Biochemist: The target is [ribosomal protein bS18]-alanine N-acetyltransferase from Pseudomonadota: MAWRVRAMQADDLDAVTFNEQAAYPFPWSRGIFEDCLQFGYPSWVAESENGDIAGHAVMTLAVGEGHILNVCAHPHFQGMGLGRCLLNTLVDHAEGEAAQRMFLEVRASNHAAIQLYRSAGFEEVGVRRGYYPDDDGREDAVVLCRELKTPVAY

The starting design is a 66-residue minibinder: MFEKFDKVIEKLANGEEVTEEEMKEALDEFLDEGYAAASMLNEAYDLLPKERFKKMLFKYARFFPQ

Predicted structure:
Amino acid sequence: MAWRVRAMQADDLDAVTFNEQAAYPFPWSRGIFEDCLQFGYPSWVAESENGDIAGHAVMTLAVGEGHILNVCAHPHFQGMGLGRCLLNTLVDHAEGEAAQRMFLEVRASNHAAIQLYRSAGFEEVGVRRGYYPDDDGREDAVVLCRELKTPVAY
Amino acid sequence: MFEKFDKVIEKLANGEEVTEEEMKEALDEFLDEGYAAASMLNEAYDLLPKERFKKMLFKYARFFPQ
Repeated sequence: MAWRVRAMQADDLDAVTFNEQAAYPFPWSRGIFEDCLQFGYPSWVAESENGDIAGHAVMTLAVGEGHILNVCAHPHFQGMGLGRCLLNTLVDHAEGEAAQRMFLEVRASNHAAIQLYRSAGFEEVGVRRGYYPDDDGREDAVVLCRELKTPVAY
Repeated sequence: MFEKFDKVIEKLANGEEVTEEEMKEALDEFLDEGYAAASMLNEAYDLLPKERFKKMLFKYARFFPQ
């Protein structure tokens, strides 16, 4: 399966919102995505060969640090390399902007995502206790960080 | 019921500075009630003028990853 990752645009927001609602019990609203675009946060969509929007990602990038805010794959496309494609795009963007490091949070129980991030050079640097809701209470977020290679300055 | 959140919203609407601790306390109110960070973001989006919400997102987005 070949994924095409490109900049998110306003015309994508119906599909982005649909995928967000399918993936999360507490989805971001459309308005939050609109504001991310208007404010200039790096935002990406992944397209299938058929042109379907199958996933999205949003990050912030400021003063040498990137923070991944949202990486989403529609449930029907999980396990098909989509998360790695989106992650590679975010890392490439941050490196191109000379960021020094990137951070993300993930549910402690999401072992597949943690394995993906570790394979991409992210390492655990902390825990946000009780950050994620769970059926029986709350679940911790693992905080992961990757140090990035900065292009040589002239 | 969300006293810390209401105070944060009042300050943001008036252009006042909110500390990281104040933001964390407001987030904790939502988490303690079984909601998510996205719930707080969605509520703030509905309550704040657009320019105030954009400023909140710029300064504090890293506290609210999905």

Where does it sit?

Structural biologist: It lies against the target's helical Ile32, Asp35 and Phe39 and the loops bearing Phe26, Tyr131 and Arg138, with its C-terminal tail beside the target's strand residues Leu69 and Glu105. All structures and outcomes here are computed, not measured.

Biochemist: What happens in the first trial, F58E/P65N?

Structural biologist: Binder Phe58 touches target Phe39 and Tyr41, while binder Pro65 rests on target Leu69, Glu105 and Tyr131. Predicted affinity falls sharply, and no reliable pose emerges. Polar replacements may spoil the packing, but neither swap can be singled out.

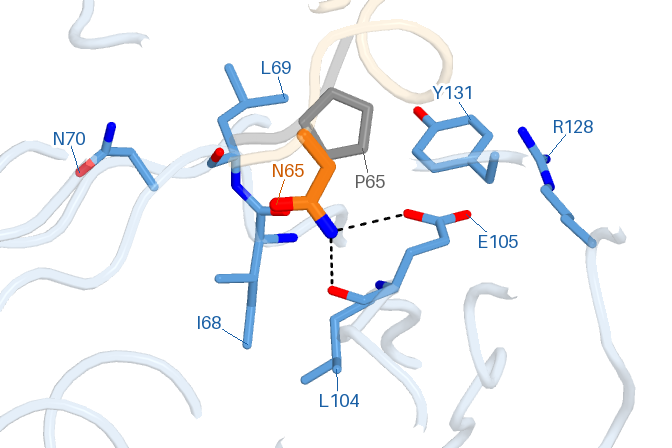
P65N near target Leu69, Glu105 and Tyr131, with the old side chain gray, the new one orange and target residues blue. In every panel, a dashed line is a polar contact in that particular model; the text follows the consensus of the predictions, so the two can differ.

Biochemist: And L31R?

Structural biologist: Leu31, in the binder's second helix, lies against target Tyr131 and Arg138. The variant underperforms badly in silico and cannot be placed with confidence. A positive charge is probably unwelcome beside Arg138.

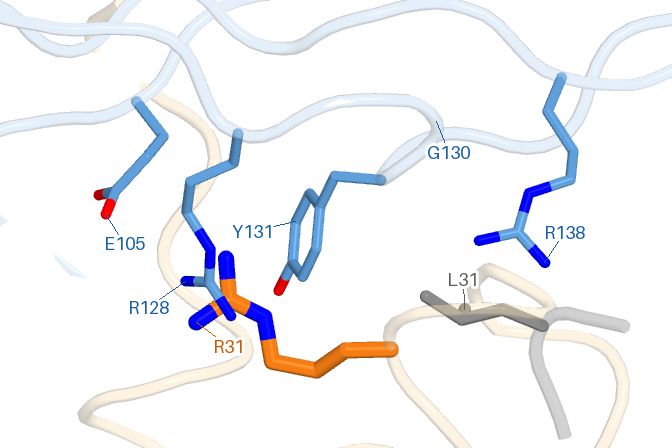
L31R laid onto the earlier pose, near target Tyr131 and Arg138.

Biochemist: What about A38F?

Structural biologist: Ala38, in the binder's third helix, meets target Phe26. By the model, this design is far less likely to bind. Its placement is uncertain, but a ring may not fit where a methyl did.

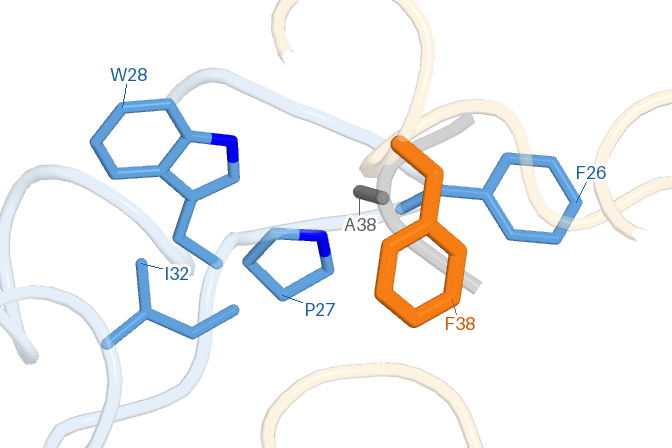
A38F laid onto the earlier pose, near target Phe26 and Trp28.

Biochemist: How does N42T fare?

Structural biologist: Binder Asn42 hydrogen-bonds to the target backbone at Pro27 and Ser29, and to the Ser29 side chain. Predicted affinity falls steeply, with no dependable pose. Threonine presumably cannot reproduce the amide's reach and bonding pattern.

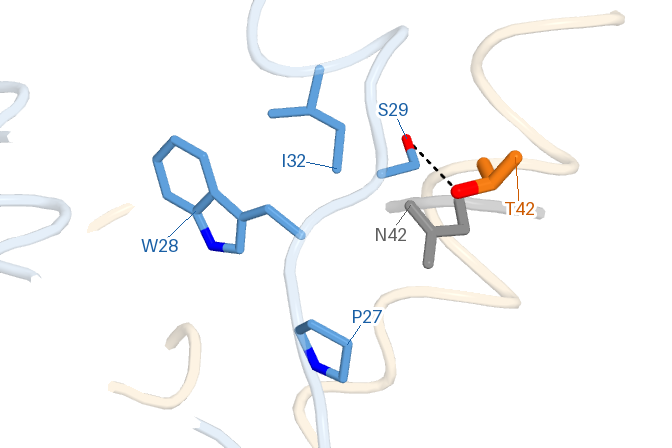
N42T beside target Pro27 and Ser29.

Biochemist: And N42D/F58L?

Structural biologist: This changes that same amide and the binder ring on target Phe39. The pair heavily underperforms in silico, leaving the complex unresolved. Aspartate's side chain cannot donate hydrogen bonds to backbone carbonyls, which could matter, though leucine may contribute too.

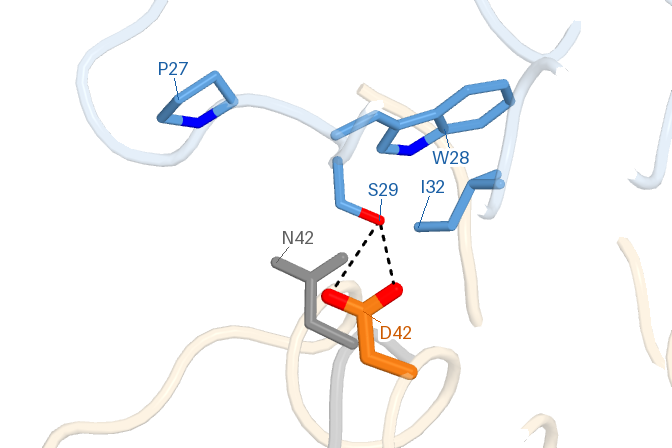
N42D beside target Pro27 and Ser29.

Biochemist: What does F63W do?

Structural biologist: Phe63, in the binder's fourth helix, hydrogen-bonds through its backbone to target Arg128 and Tyr131. Binding becomes much less likely, by the model, and no trustworthy pose remains. Those backbone contacts do not explain the loss.

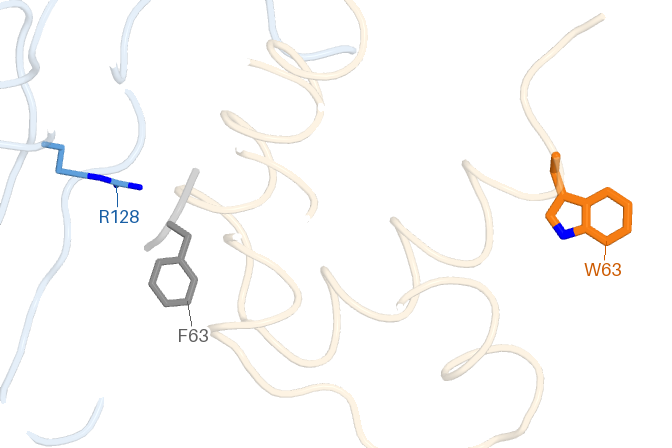
F63W laid onto the earlier pose, near target Arg128.

Biochemist: How about Y35L/A37K?

Structural biologist: Binder loop residue Tyr35 only grazes target Phe26 and Pro133, while binder Ala37 sits against target Tyr131. Predicted affinity falls a long way, without a convincing pose. Lysine might crowd Tyr131, but its effect is not isolated.

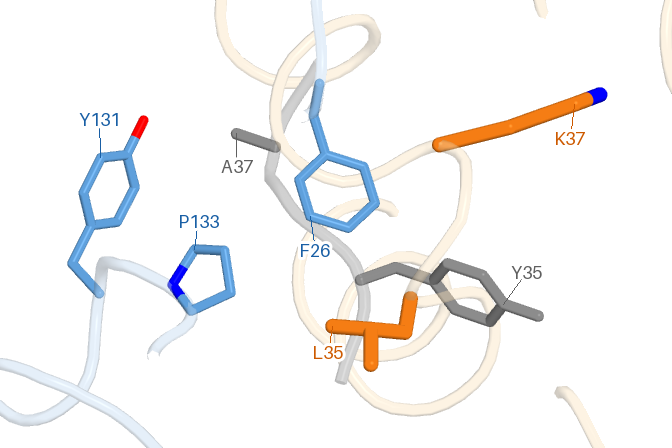
Y35L/A37K laid onto the earlier pose, near target Phe26, Tyr131 and Pro133.

Biochemist: And A36S?

Structural biologist: Ala36, in that binder loop, nestles against target Phe26 and Pro133. Predicted affinity is essentially unchanged. Serine keeps both contacts, so its hydroxyl seems tolerated without adding anything. The starting design remains the running best.

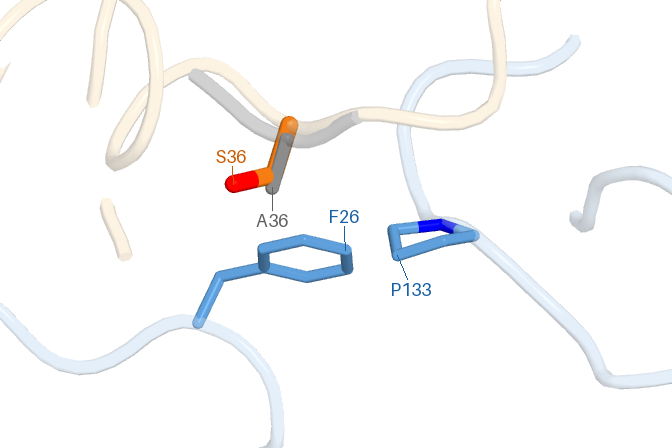
A36S beside target Phe26 and Pro133.

Biochemist: What comes of L31I/Q66F?

Structural biologist: Binder Leu31 contacts target Tyr131 and Arg138. The binder's terminal Gln66 lies among target Tyr24, Trp28 and Asn70, its side chain hydrogen-bonding to Glu20 and the Phe26 backbone. The variant is far less likely to bind, by the model, and has no clear placement. Altered branching, the missing amide or both could be responsible.

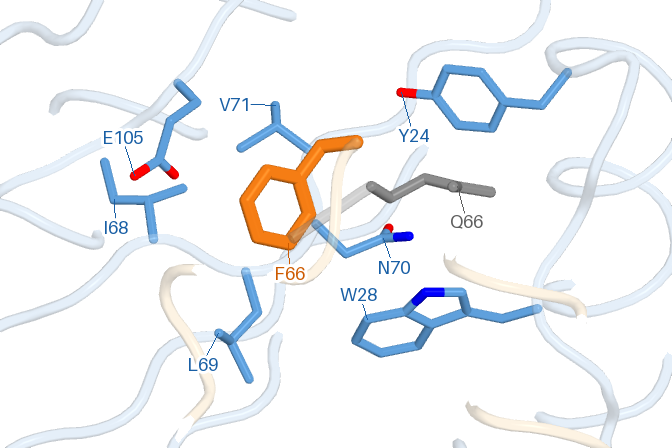
Q66F among target Tyr24, Trp28 and Asn70.

Biochemist: And F63V?

Structural biologist: Binder Phe63, again, makes backbone bonds to target Arg128 and Tyr131. Valine underperforms severely in silico, giving no reliable pose. With both larger and smaller replacements disfavored, phenylalanine may support the local shape, although the contacts cannot establish that.

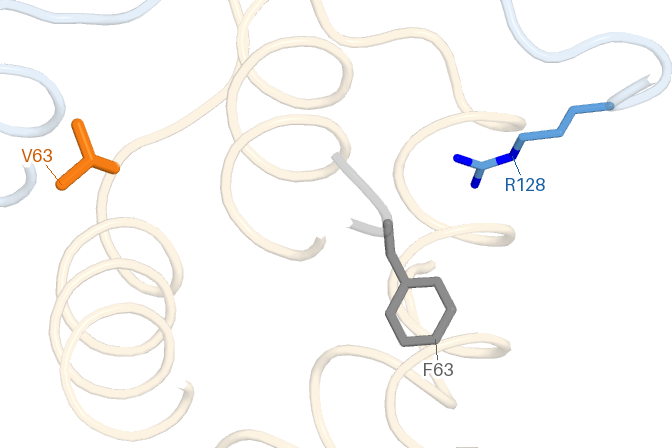
F63V laid onto the earlier pose, near target Arg128.

Biochemist: What about Y45Q?

Structural biologist: Tyr45, in the binder's third helix, rests on target Gly31. Predicted affinity rises, and Y45Q enters the running best. Glutamine lies against target Gly31 and Ile32 and hydrogen-bonds to Ser29, Asp35 and the Gly31 backbone. A flexible amide apparently suits these polar groups better than a ring does.

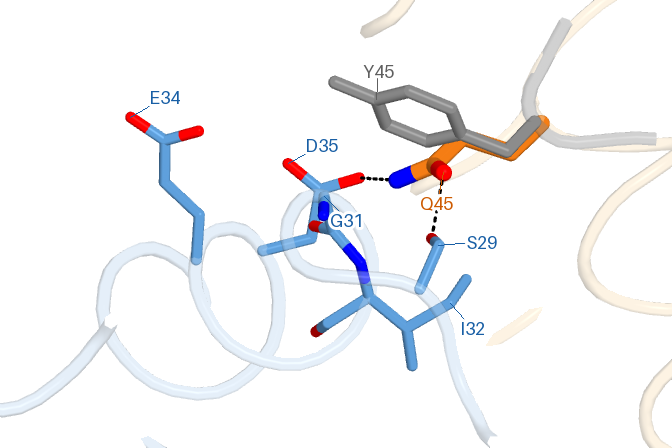
Y45Q near target Ser29, Gly31, Ile32 and Asp35.

Biochemist: How does K54I compare?

Structural biologist: In the running best, Lys54 of the fourth helix leans on target Phe39. The swap underperforms in silico and is dropped. Isoleucine touches target Asp35 and Phe39, but binder Leu57 loses its Phe39 contact. Replacing a positive side chain with a greasy one near an aspartate may also cost something.

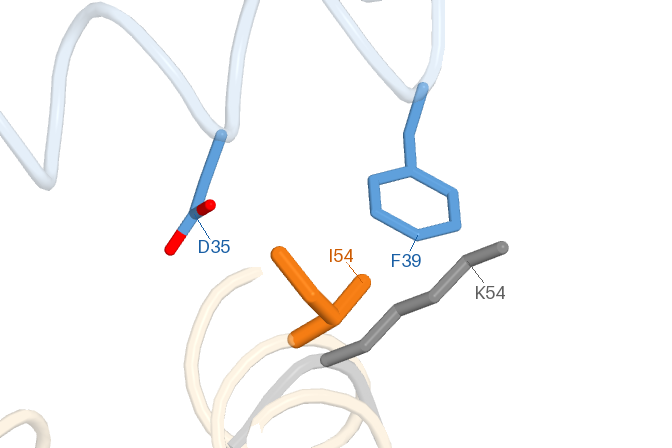
K54I beside target Asp35 and Phe39.

Biochemist: And L31E?

Structural biologist: Binder Leu31 still lies against target Tyr131 and Arg138. Predicted affinity falls drastically, and the pose becomes uncertain. Since both charges fare poorly here, nonpolar packing probably matters more than pairing with the arginine.

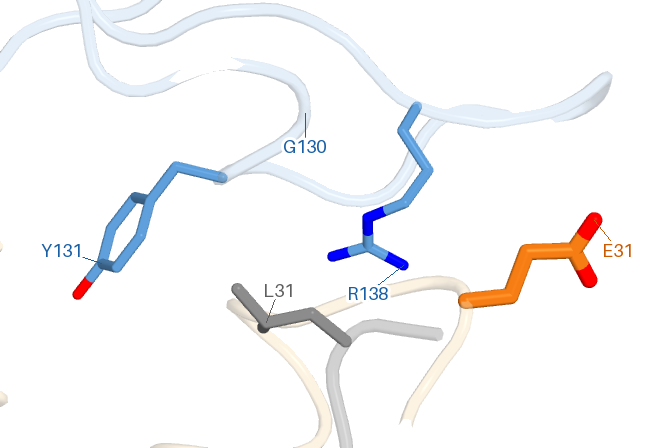
L31E laid onto the earlier pose, near target Tyr131 and Arg138.

Biochemist: What does P65V do?

Structural biologist: Binder Pro65 contacts target Leu69, Glu105 and Tyr131. Valine outperforms it in silico and is carried forward. It retains the packing with Leu69 and Glu105 and the backbone bond to Tyr131, but no longer presses against that tyrosine.

Elsewhere, binder Leu27 reaches target Tyr131, and binder Asp28 and Asp32 form salt bridges with target Arg138. Binder Leu31 and Tyr35 lose backbone bonds to that arginine, and binder Arg62 leaves target His67. Releasing proline's constraint while staying nonpolar may let the binder settle differently.

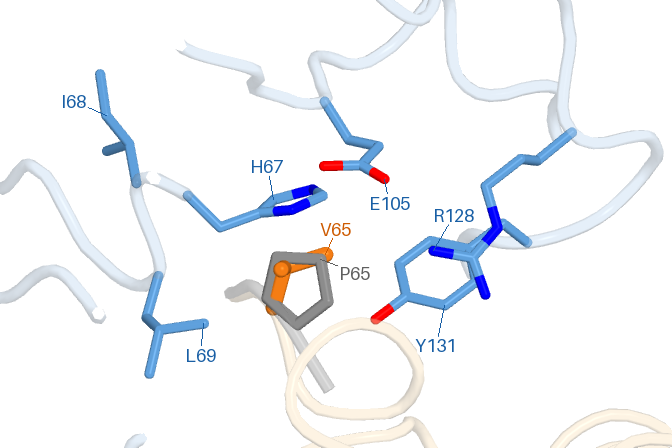
P65V near target Leu69, Glu105 and Tyr131.

Biochemist: And L57F/F58T?

Structural biologist: In the binder's fourth helix, Leu57 touches target Phe39 and Tyr41, and the backbone of binder Phe58 bonds to that tyrosine. The pair is more likely to bind, by the model, so both swaps join the running best. The new Phe57 reaches target Trp28, Ile32, Cys36, Tyr41 and Leu69. Binder Thr58 keeps the backbone bond and adds a side-chain hydrogen bond to target Tyr41. Fuller hydrophobic packing and the hydroxyl could each help, but their shares are unknown.

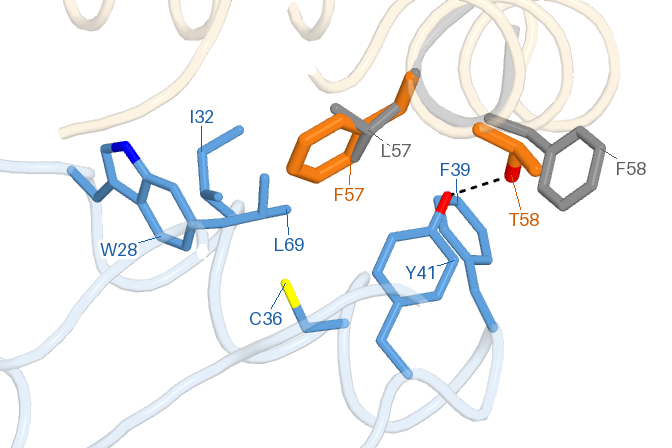
L57F/F58T among target Trp28, Ile32, Cys36, Tyr41 and Leu69.

Biochemist: What about Q66F alone?

Structural biologist: Binder Gln66 still hydrogen-bonds to target Glu20 and the Phe26 backbone. Predicted affinity falls sharply, so glutamine stays. The ring contacts target Tyr24, Phe26 and Asn70, and the backbone bond to Leu69 survives, but the amide's bonds vanish. Binder Ala38 also loses target Phe26. Despite its aromatic lining, this pocket seems to need a polar partner.

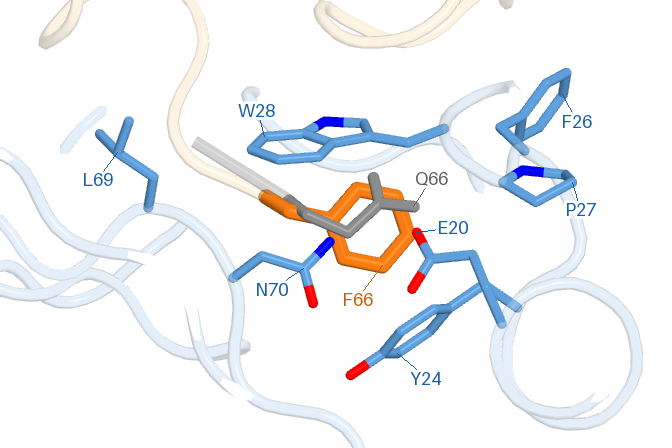
Q66F among target Glu20, Tyr24, Phe26 and Asn70.

Biochemist: How does D32E fare?

Structural biologist: Asp32, in the binder's second helix, forms a salt bridge with target Arg138. Predicted affinity holds about level, and aspartate is retained. Glutamate finds no lasting contact, and binder Leu27 and Asp28 lose theirs. However, binder Leu31 and Tyr35 regain backbone bonds to target Arg138, and Tyr35 meets target Phe26. The two arrangements may roughly balance.

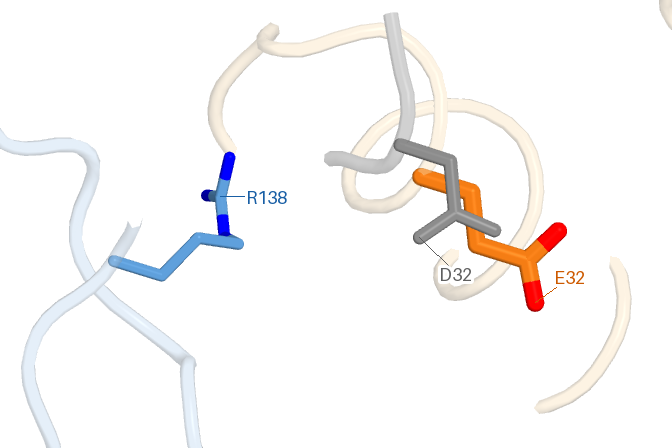
D32E near target Arg138.

Biochemist: And F57Y?

Structural biologist: Binder Phe57 sits among target Trp28, Ile32, Cys36, Tyr41 and Leu69. Tyrosine underperforms it in silico and is not kept. It touches target Cys36, Phe39 and Tyr41 but loses Trp28, Ile32 and Leu69. The hydroxyl is probably hard to bury in this hydrophobic patch, displacing the ring.

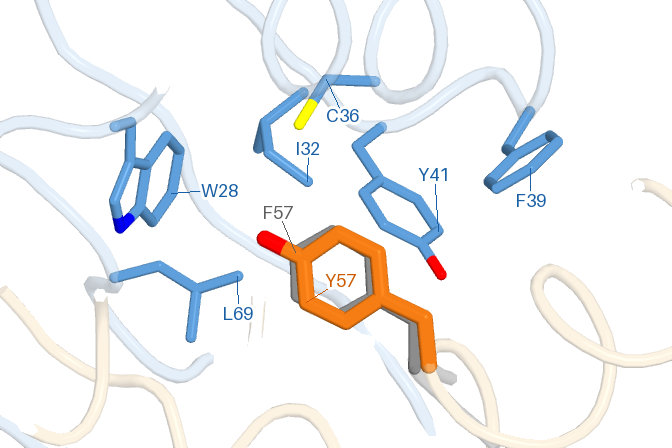
F57Y among target Trp28, Cys36, Phe39 and Tyr41.

Biochemist: Which design is best overall?

Structural biologist: The one carrying Y45Q/L57F/F58T/P65V, which far outperforms the start in silico and has a confidently predicted interface: MFEKFDKVIEKLANGEEVTEEEMKEALDEFLDEGYAAASMLNEAQDLLPKERFKKMFTKYARFFVQ

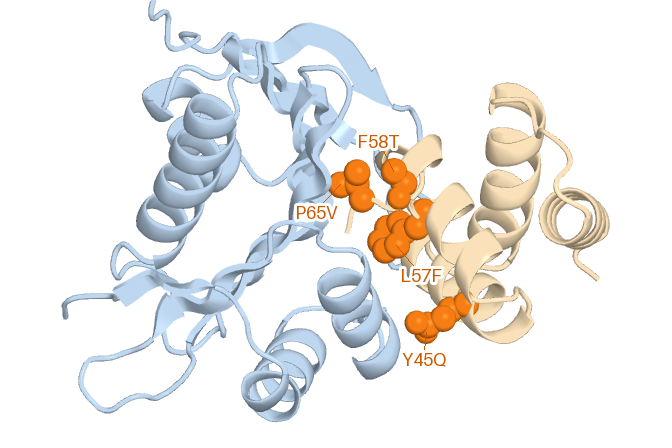
The whole final complex, with the target pale blue, the binder pale orange and side chains that differ from the start as orange spheres.

Biochemist: What does this target want from a binder?

Structural biologist: The predictions favor well-fitted nonpolar packing alongside precisely placed amides. For packing, they favor binder Phe57 in the patch around target Trp28, Ile32 and Leu69, together with binder Thr58 bonding to target Tyr41. They also favor binder Leu31 against target Tyr131 and Arg138, and binder Val65 beside target Leu69 and Glu105.

The binder's favored amides are Asn42 at target Pro27 and Ser29, Gln45 at target Gly31 and Asp35, and Gln66 at target Glu20 and Phe26. Small side chains look safest at binder positions 36 to 38, and binder Lys54 and Phe63 are worth keeping. The salt bridges to target Arg138 appear exchangeable for other contacts.

On the binder, the predictions argue against either charge at position 31, a bulky ring at 38, threonine at 42, a hydroxyl on the ring at 57, and phenylalanine in place of the amide at 66.